# Tuning a helical minibinder against a Bacteroidota thioredoxin

Target, a thioredoxin from Bacteroidota: MNFKTYLSYFQAVLENPTQYEGYQDEEILMYTKLNWSRMNRWLKKFEPNPETITVISTIATKQHWILITEPWCGDAAHAVPMIYQMVKNNPFIELDIQLRDSEPFTIDGYMTNGGKSIPKLIIRNEQEEDIAVWGPRPQGCTDLFINMKEKGAEFNDIKEEIQKWYNQDKGIAIQQELVIALTK

Starting minibinder, 90 residues: SDDEGLTEEEKRRRNARKRKRLIRYATRLMKETRKKLKKTKSKGKRKKLRMVLIFLILARIDLQEEGYDADELNYLEAKIEELERMLNNV

The site is mostly helical. Target Met30, Tyr31 and Leu34 form a hydrophobic patch, flanked by acidic Glu26 and Glu27 and basic Arg38 and Arg41, with the stretch from Asn156 to Asn167 alongside. The binder lays two helices across this surface, with helix 2 making most of the contacts.

Every structure and outcome here is computed by prediction, and none is measured in an assay. Each mutant is built on the best design so far, the current lead, and compared with it.

## The flanks near Trp36 and Glu26

The first mutation, p.Lys18Asn, replaces a helix 1 lysine that has no steady partner on the target. As a result, a gain in affinity is predicted, and this mutant becomes the current lead. Asn18 hydrogen-bonds to target Trp36, perhaps because a short amide is easier to hold in place than a flexible lysine.

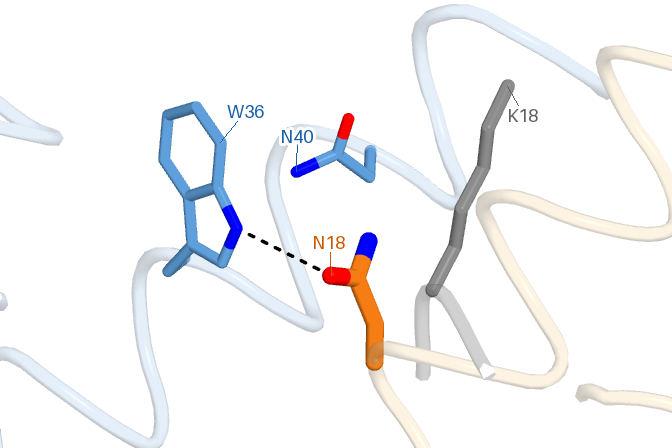
The p.Lys18Asn site near target Trp36 and Asn40, with the old side chain gray, the new one orange and target residues blue. In every panel, a dashed line is a polar contact in that particular model; the text goes by what most predictions agree on, which may be fewer bonds.

In helix 2, p.Lys48Tyr removes a salt bridge with target Glu26. In this variant, the modelled bond with the target is about as strong as before, so the lead stays. Tyr48 hydrogen-bonds to Glu26 and binder Lys36 takes over the salt bridge. Such trades may offset losses elsewhere, including the Asn18 hydrogen bond.

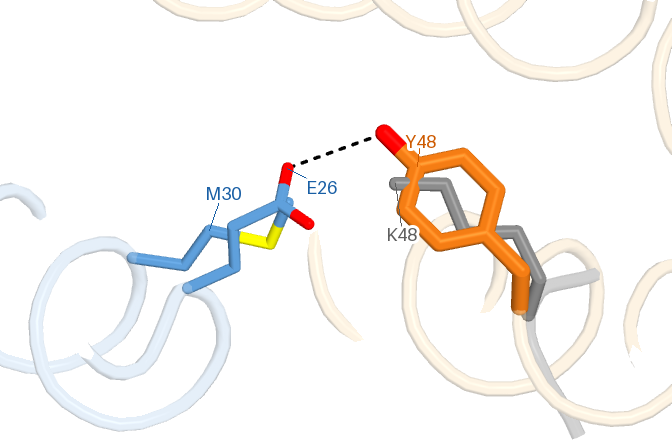
The p.Lys48Tyr mutation beside target Glu26 and Met30.

## The central face, from Met30 to Gln163

Next, p.Asp3Gln and p.Glu4Lys alter loop residues that graze target Leu43 and Tyr84. With them come p.Ile57Thr, where isoleucine rests on target Glu160, and p.Leu58Tyr, where leucine meets Leu34 and Gln163. If the binder takes on this set, its predicted engagement is severely impaired. No reliable pose emerges. Tyrosine may crowd the interface, but no single mutation can be blamed.

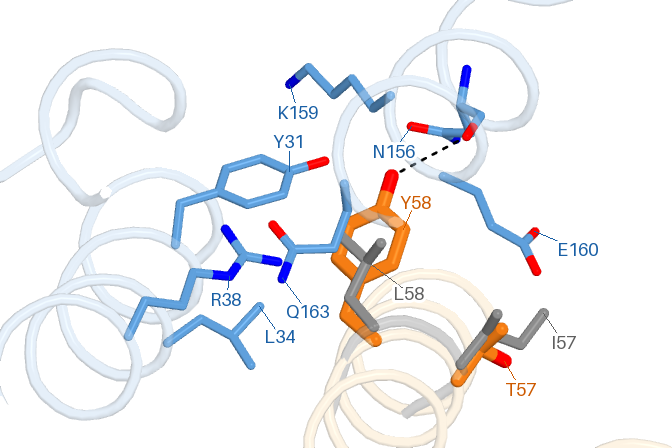
The p.Leu58Tyr and p.Ile57Thr mutations with target Leu34, Glu160 and Gln163.

Another mutant combines p.Leu29Trp, p.Phe55Trp, p.Ala59Met and p.Glu65Trp. Binder Leu29 and Phe55 lie against target Met30, and Ala59 brushes Leu34. Glu65 contacts target Arg41, Lys45 and Asn167 and pairs with Lys170. With these mutations, computed affinity falls sharply, and the complex cannot be modelled with confidence. Every replacement is larger, so crowding is plausible, as is a penalty for losing the acid.

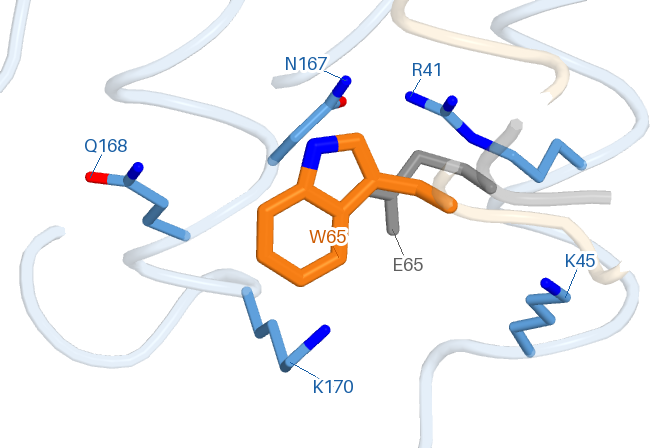
The p.Glu65Trp mutation near target Arg41, Lys45, Asn167 and Lys170.

On its own, p.Ile54Val shortens a helix 2 side chain that touches target Asn156 and Lys159. As a result, some predicted affinity is lost. Valine keeps only Asn156, and binder Arg50 loses a salt bridge with target Glu154. The position seems to need more reach than valine offers.

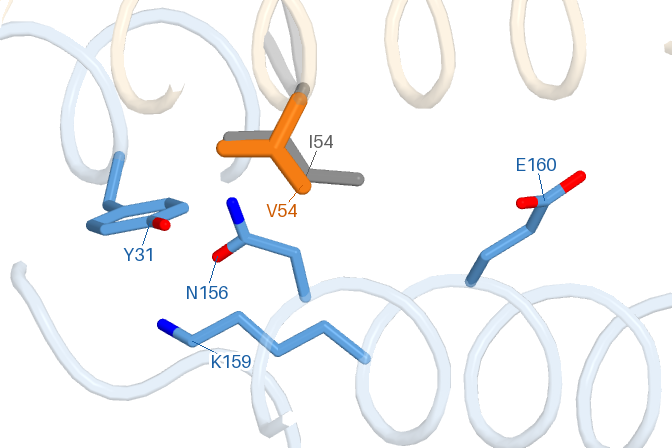
The p.Ile54Val mutation facing target Asn156 and Lys159.

Further along, p.Asp62Met replaces an acid that forms salt bridges with target Arg38 and Arg41 and a hydrogen bond with Gln163. In this variant, the modelled bond is far weaker than in the current lead. Methionine settles against target Leu34 and Ser37, but that packing apparently cannot make up for leaving the arginines without their counter-charge.

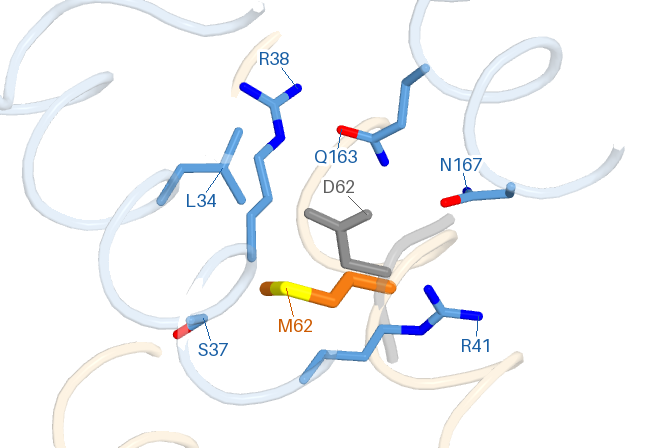
The p.Asp62Met mutation among target Leu34, Ser37, Arg38, Arg41 and Gln163.

The next set is p.Asn15Glu, p.Leu29Ser, p.Leu58Val and p.Glu65Leu. Binder Asn15 only skims target Asn40 and Lys44, whereas Leu29 covers Met30, Leu58 meets Leu34 and Gln163, and Glu65 pairs with Lys170. If the binder adopts all four, its engagement is expected to suffer greatly. The prediction yields no dependable pose. Smaller side chains and a missing salt bridge could both contribute.

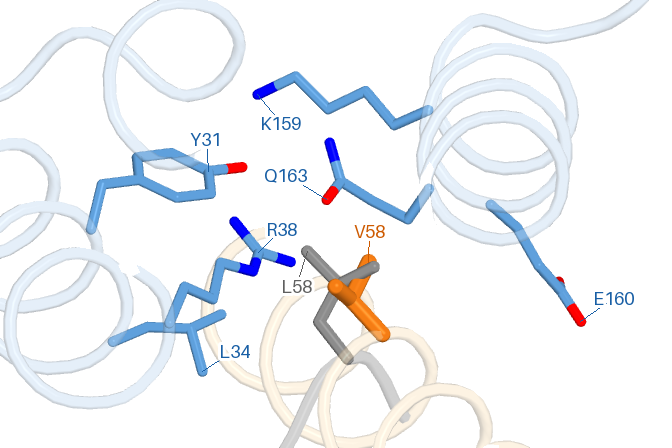
The p.Leu58Val mutation near target Tyr31, Leu34 and Gln163.

Then come p.Asp2Asn, p.Arg21Pro, p.Leu29Ile and p.Lys48Phe. Binder Asp2 pairs with target Lys4, Arg21 has no steady partner, Leu29 touches Met30 and Lys48 pairs with Glu26. Under these mutations, predicted affinity holds, and the lead is unchanged. Both salt bridges vanish, suggesting they are dispensable, while Ile29 maintains the packing on Met30 and also reaches Glu26.

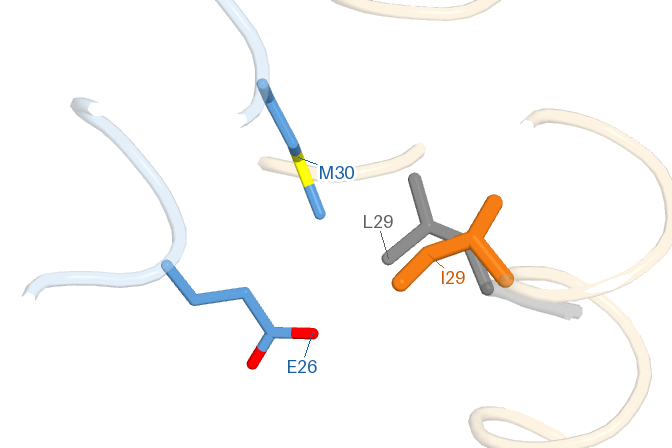
The p.Leu29Ile mutation beside target Glu26 and Met30.

Back in helix 2, p.Phe55Met exchanges the ring lying on target Met30 for a flexible chain. As a result, a great deal of predicted affinity is lost, and no trustworthy pose remains. Methionine is hydrophobic too, so the shape and rigidity of phenylalanine probably matter.

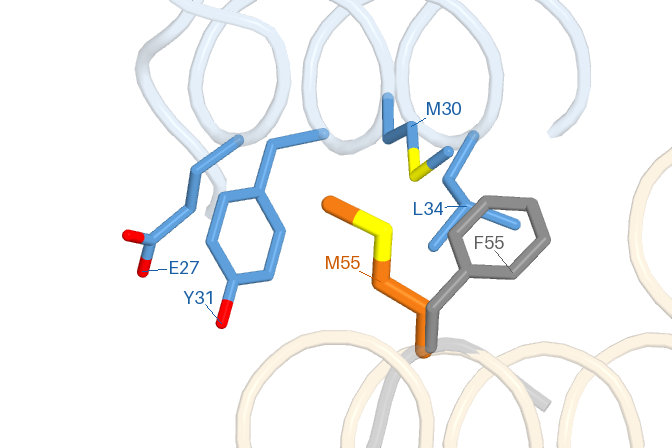
The p.Phe55Met mutation near target Met30, Tyr31 and Leu34.

The pair p.Leu58Ile and p.Glu66Asp alters the binder residues touching target Leu34 and Gln163, and Arg41, respectively. In this variant, the computed bond is weaker than in the current lead. Ile58 keeps its partners, but the shorter Asp66 hardly reaches Arg41. Binder Glu65 also slips off Arg41, and Arg50 loses Glu154. Either mutation could be behind this shift.

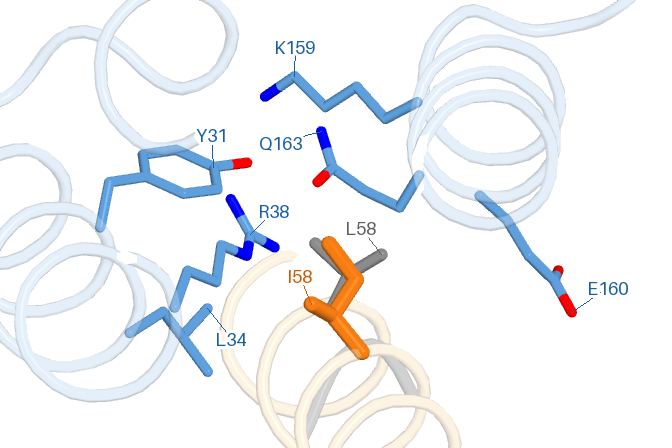
The p.Leu58Ile mutation facing target Leu34 and Gln163.

## The Asn156 side, the N-terminal loop and Met30

In p.Arg50Lys with p.Ile54Leu, the old arginine pairs with target Glu154 and hydrogen-bonds to Asn156 through the backbone, while the isoleucine touches Asn156 and Lys159. If the binder takes on both, its engagement will likely be enhanced, and this mutant becomes the current lead. Lys50 keeps the same interactions, Leu54 additionally reaches target Tyr31, and binder Lys11 gains a hydrogen bond to the Leu43 backbone. Leucine's different branching may fit better, though the two mutations are not tested apart.

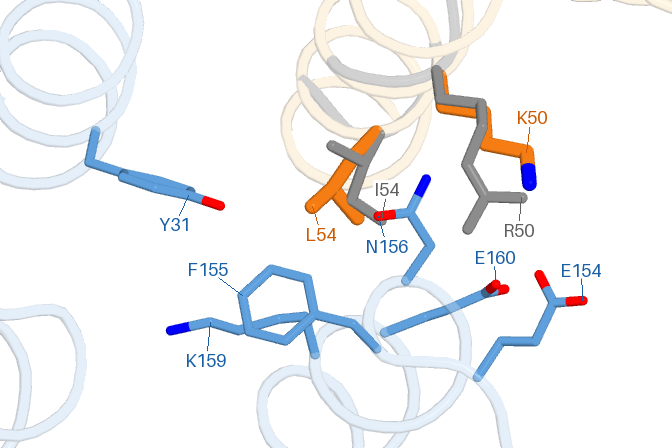
The p.Ile54Leu and p.Arg50Lys mutations with target Tyr31, Glu154, Asn156 and Lys159.

In the binder's N-terminal loop, p.Glu4Asp shortens a residue in faint contact with target Leu7, Asn40, Leu43 and Tyr84. As a result, predicted affinity holds, and the mutation is not kept. Asp4 rests against Tyr84, a peripheral contact that seems to add little.

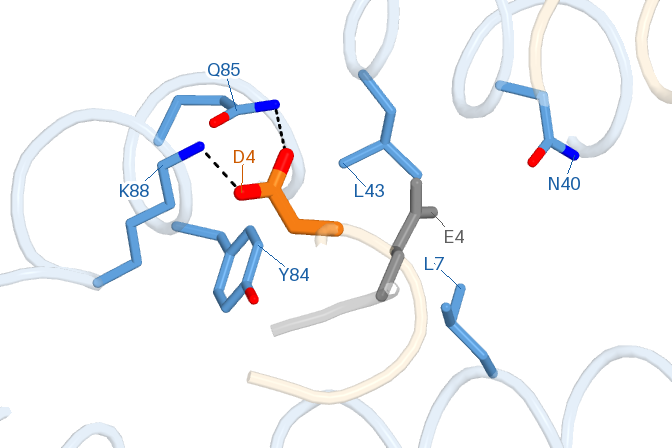
The p.Glu4Asp mutation near target Leu7, Leu43 and Tyr84.

In helix 1, p.Leu29Gln puts an amide where leucine covers target Met30. With this mutation, a large loss of affinity is predicted. Gln29 leaves Met30 and only brushes Glu26, and binder Lys11 loses its hydrogen bond to Leu43. Since isoleucine is tolerated here, the position appears to need an aliphatic side chain.

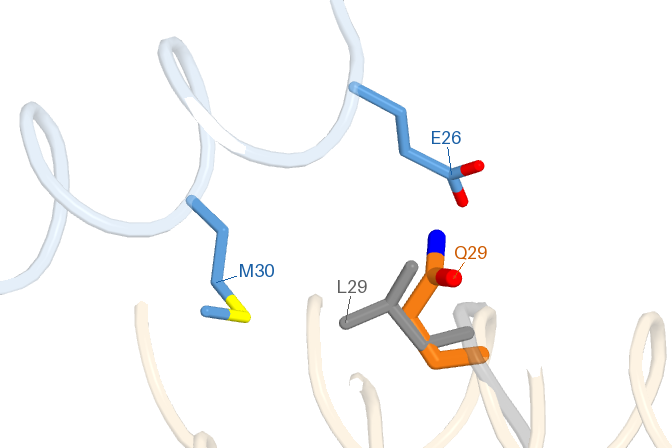
The p.Leu29Gln mutation beside target Glu26 and Met30.

## The charged rim at Lys44 and Glu27

This mutant carries p.Arg12Asp, p.Ala16Glu, p.Arg28Lys and p.Met51Lys. Binder Arg12 grazes target Lys44, Ala16 has no steady contact, and Arg28 sits near the like-charged Lys33. Met51 lies against Glu26, Glu27 and Met30. In this variant, the modelled bond is stronger, making it the current lead. Asp12 forms a salt bridge with Lys44 and Lys51 forms one with Glu27, while Glu16 and Lys28 have no steady partners. Binder Leu54 also reaches target Phe155. Better charge matching is a likely reason, but the credit belongs to the group.

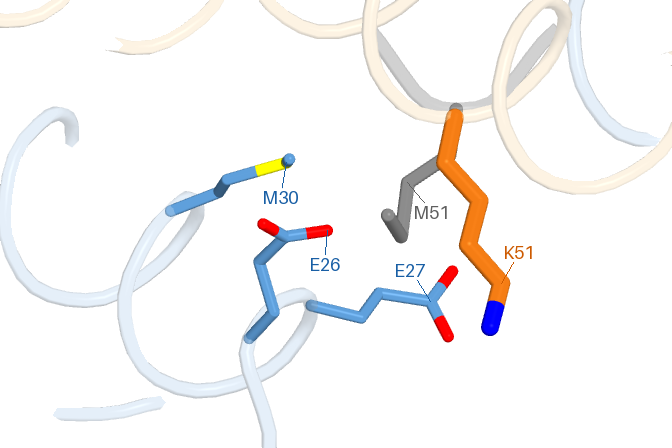
The p.Met51Lys mutation with target Glu26, Glu27 and Met30.

Next, p.Asp12Gln neutralizes the partner of target Lys44, and p.Arg21Met replaces a residue skimming Trp36. If the binder adopts both, its engagement will likely be preserved, so the lead stays. Gln12 still lies against Lys44, and Met21 meets target Lys33. Either that packing compensates, or the salt bridge matters less than being rid of the original arginine.

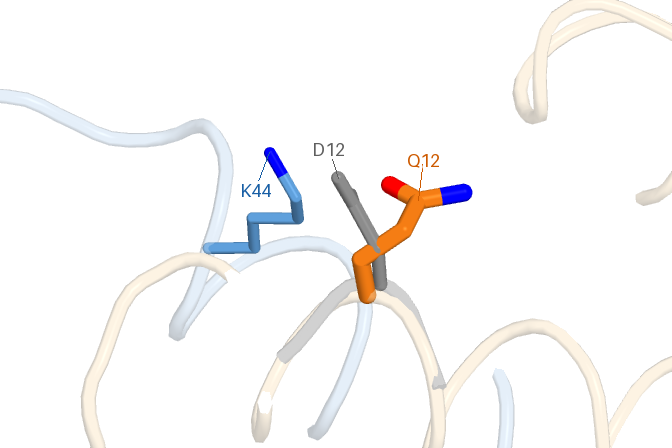
The p.Asp12Gln mutation beside target Lys44.

Another mutant joins p.Glu4Asp, p.Lys51Met, p.Leu54Gln and p.Arg60Tyr. Binder Glu4 grazes target Lys4 and Tyr84, Lys51 pairs with Glu27, and Arg60 brushes Glu160. Leu54 touches Tyr31, Phe155, Asn156 and Lys159. As a result of these mutations, computed affinity holds, and none is kept. Met51 recovers its earlier packing, Gln54 hydrogen-bonds to Asn156, and binder Leu58 extends to Tyr31 and Glu160. Asp4 and Tyr60 make little or no contact. The new interactions plausibly balance those given up.

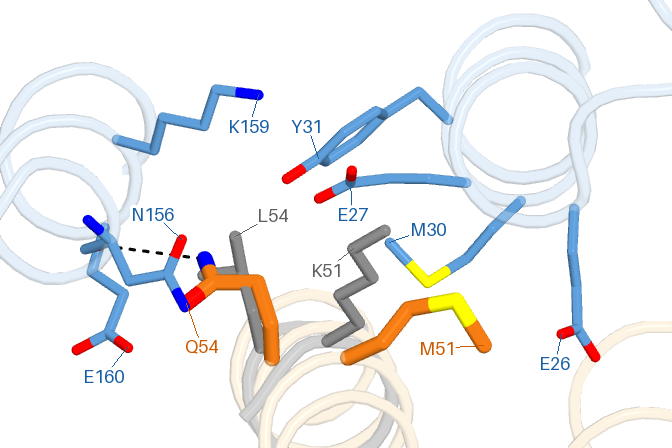
The p.Leu54Gln and p.Lys51Met mutations with target Glu27, Met30, Tyr31 and Asn156.

## The resulting interface

The best design overall carries p.Arg12Asp, p.Ala16Glu, p.Lys18Asn, p.Arg28Lys, p.Arg50Lys, p.Met51Lys and p.Ile54Leu. It is predicted to bind far better than the starting design, with a confidently modelled interface.

Final sequence: SDDEGLTEEEKDRRNERNRKRLIRYATKLMKETRKKLKKTKSKGKRKKLKKVLLFLILARIDLQEEGYDADELNYLEAKIEELERMLNNV

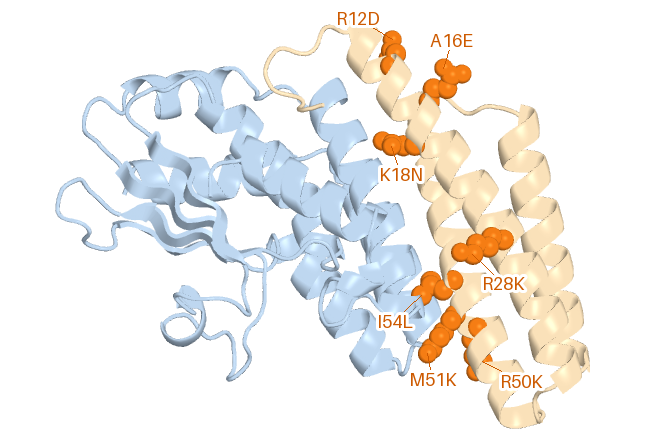
The whole final complex, with the target pale blue, the binder pale orange and side chains that differ from the start as orange spheres.

The predictions favor a closely fitted hydrophobic center: binder Phe55 and an aliphatic residue at position 29 over target Met30. Beside it, they favor an acid at binder position 62, facing target Arg38 and Arg41. Binder Leu58 and Glu65 also look worth keeping, although they are only ever changed alongside other residues.

Binder position 54 seems to need reach, with leucine in the best design and glutamine tolerated in combination. At the rim, the predictions favor Asn18 near target Trp36 and, as part of a group, Asp12 opposite Lys44 and Lys51 opposite Glu27. Binder positions 4, 21 and 48 appear forgiving.

The mutations to avoid, by these predictions, are a polar residue at 29, valine at 54, a flexible substitute for Phe55, a hydrophobic replacement for Asp62, and several bulky additions to the center at once.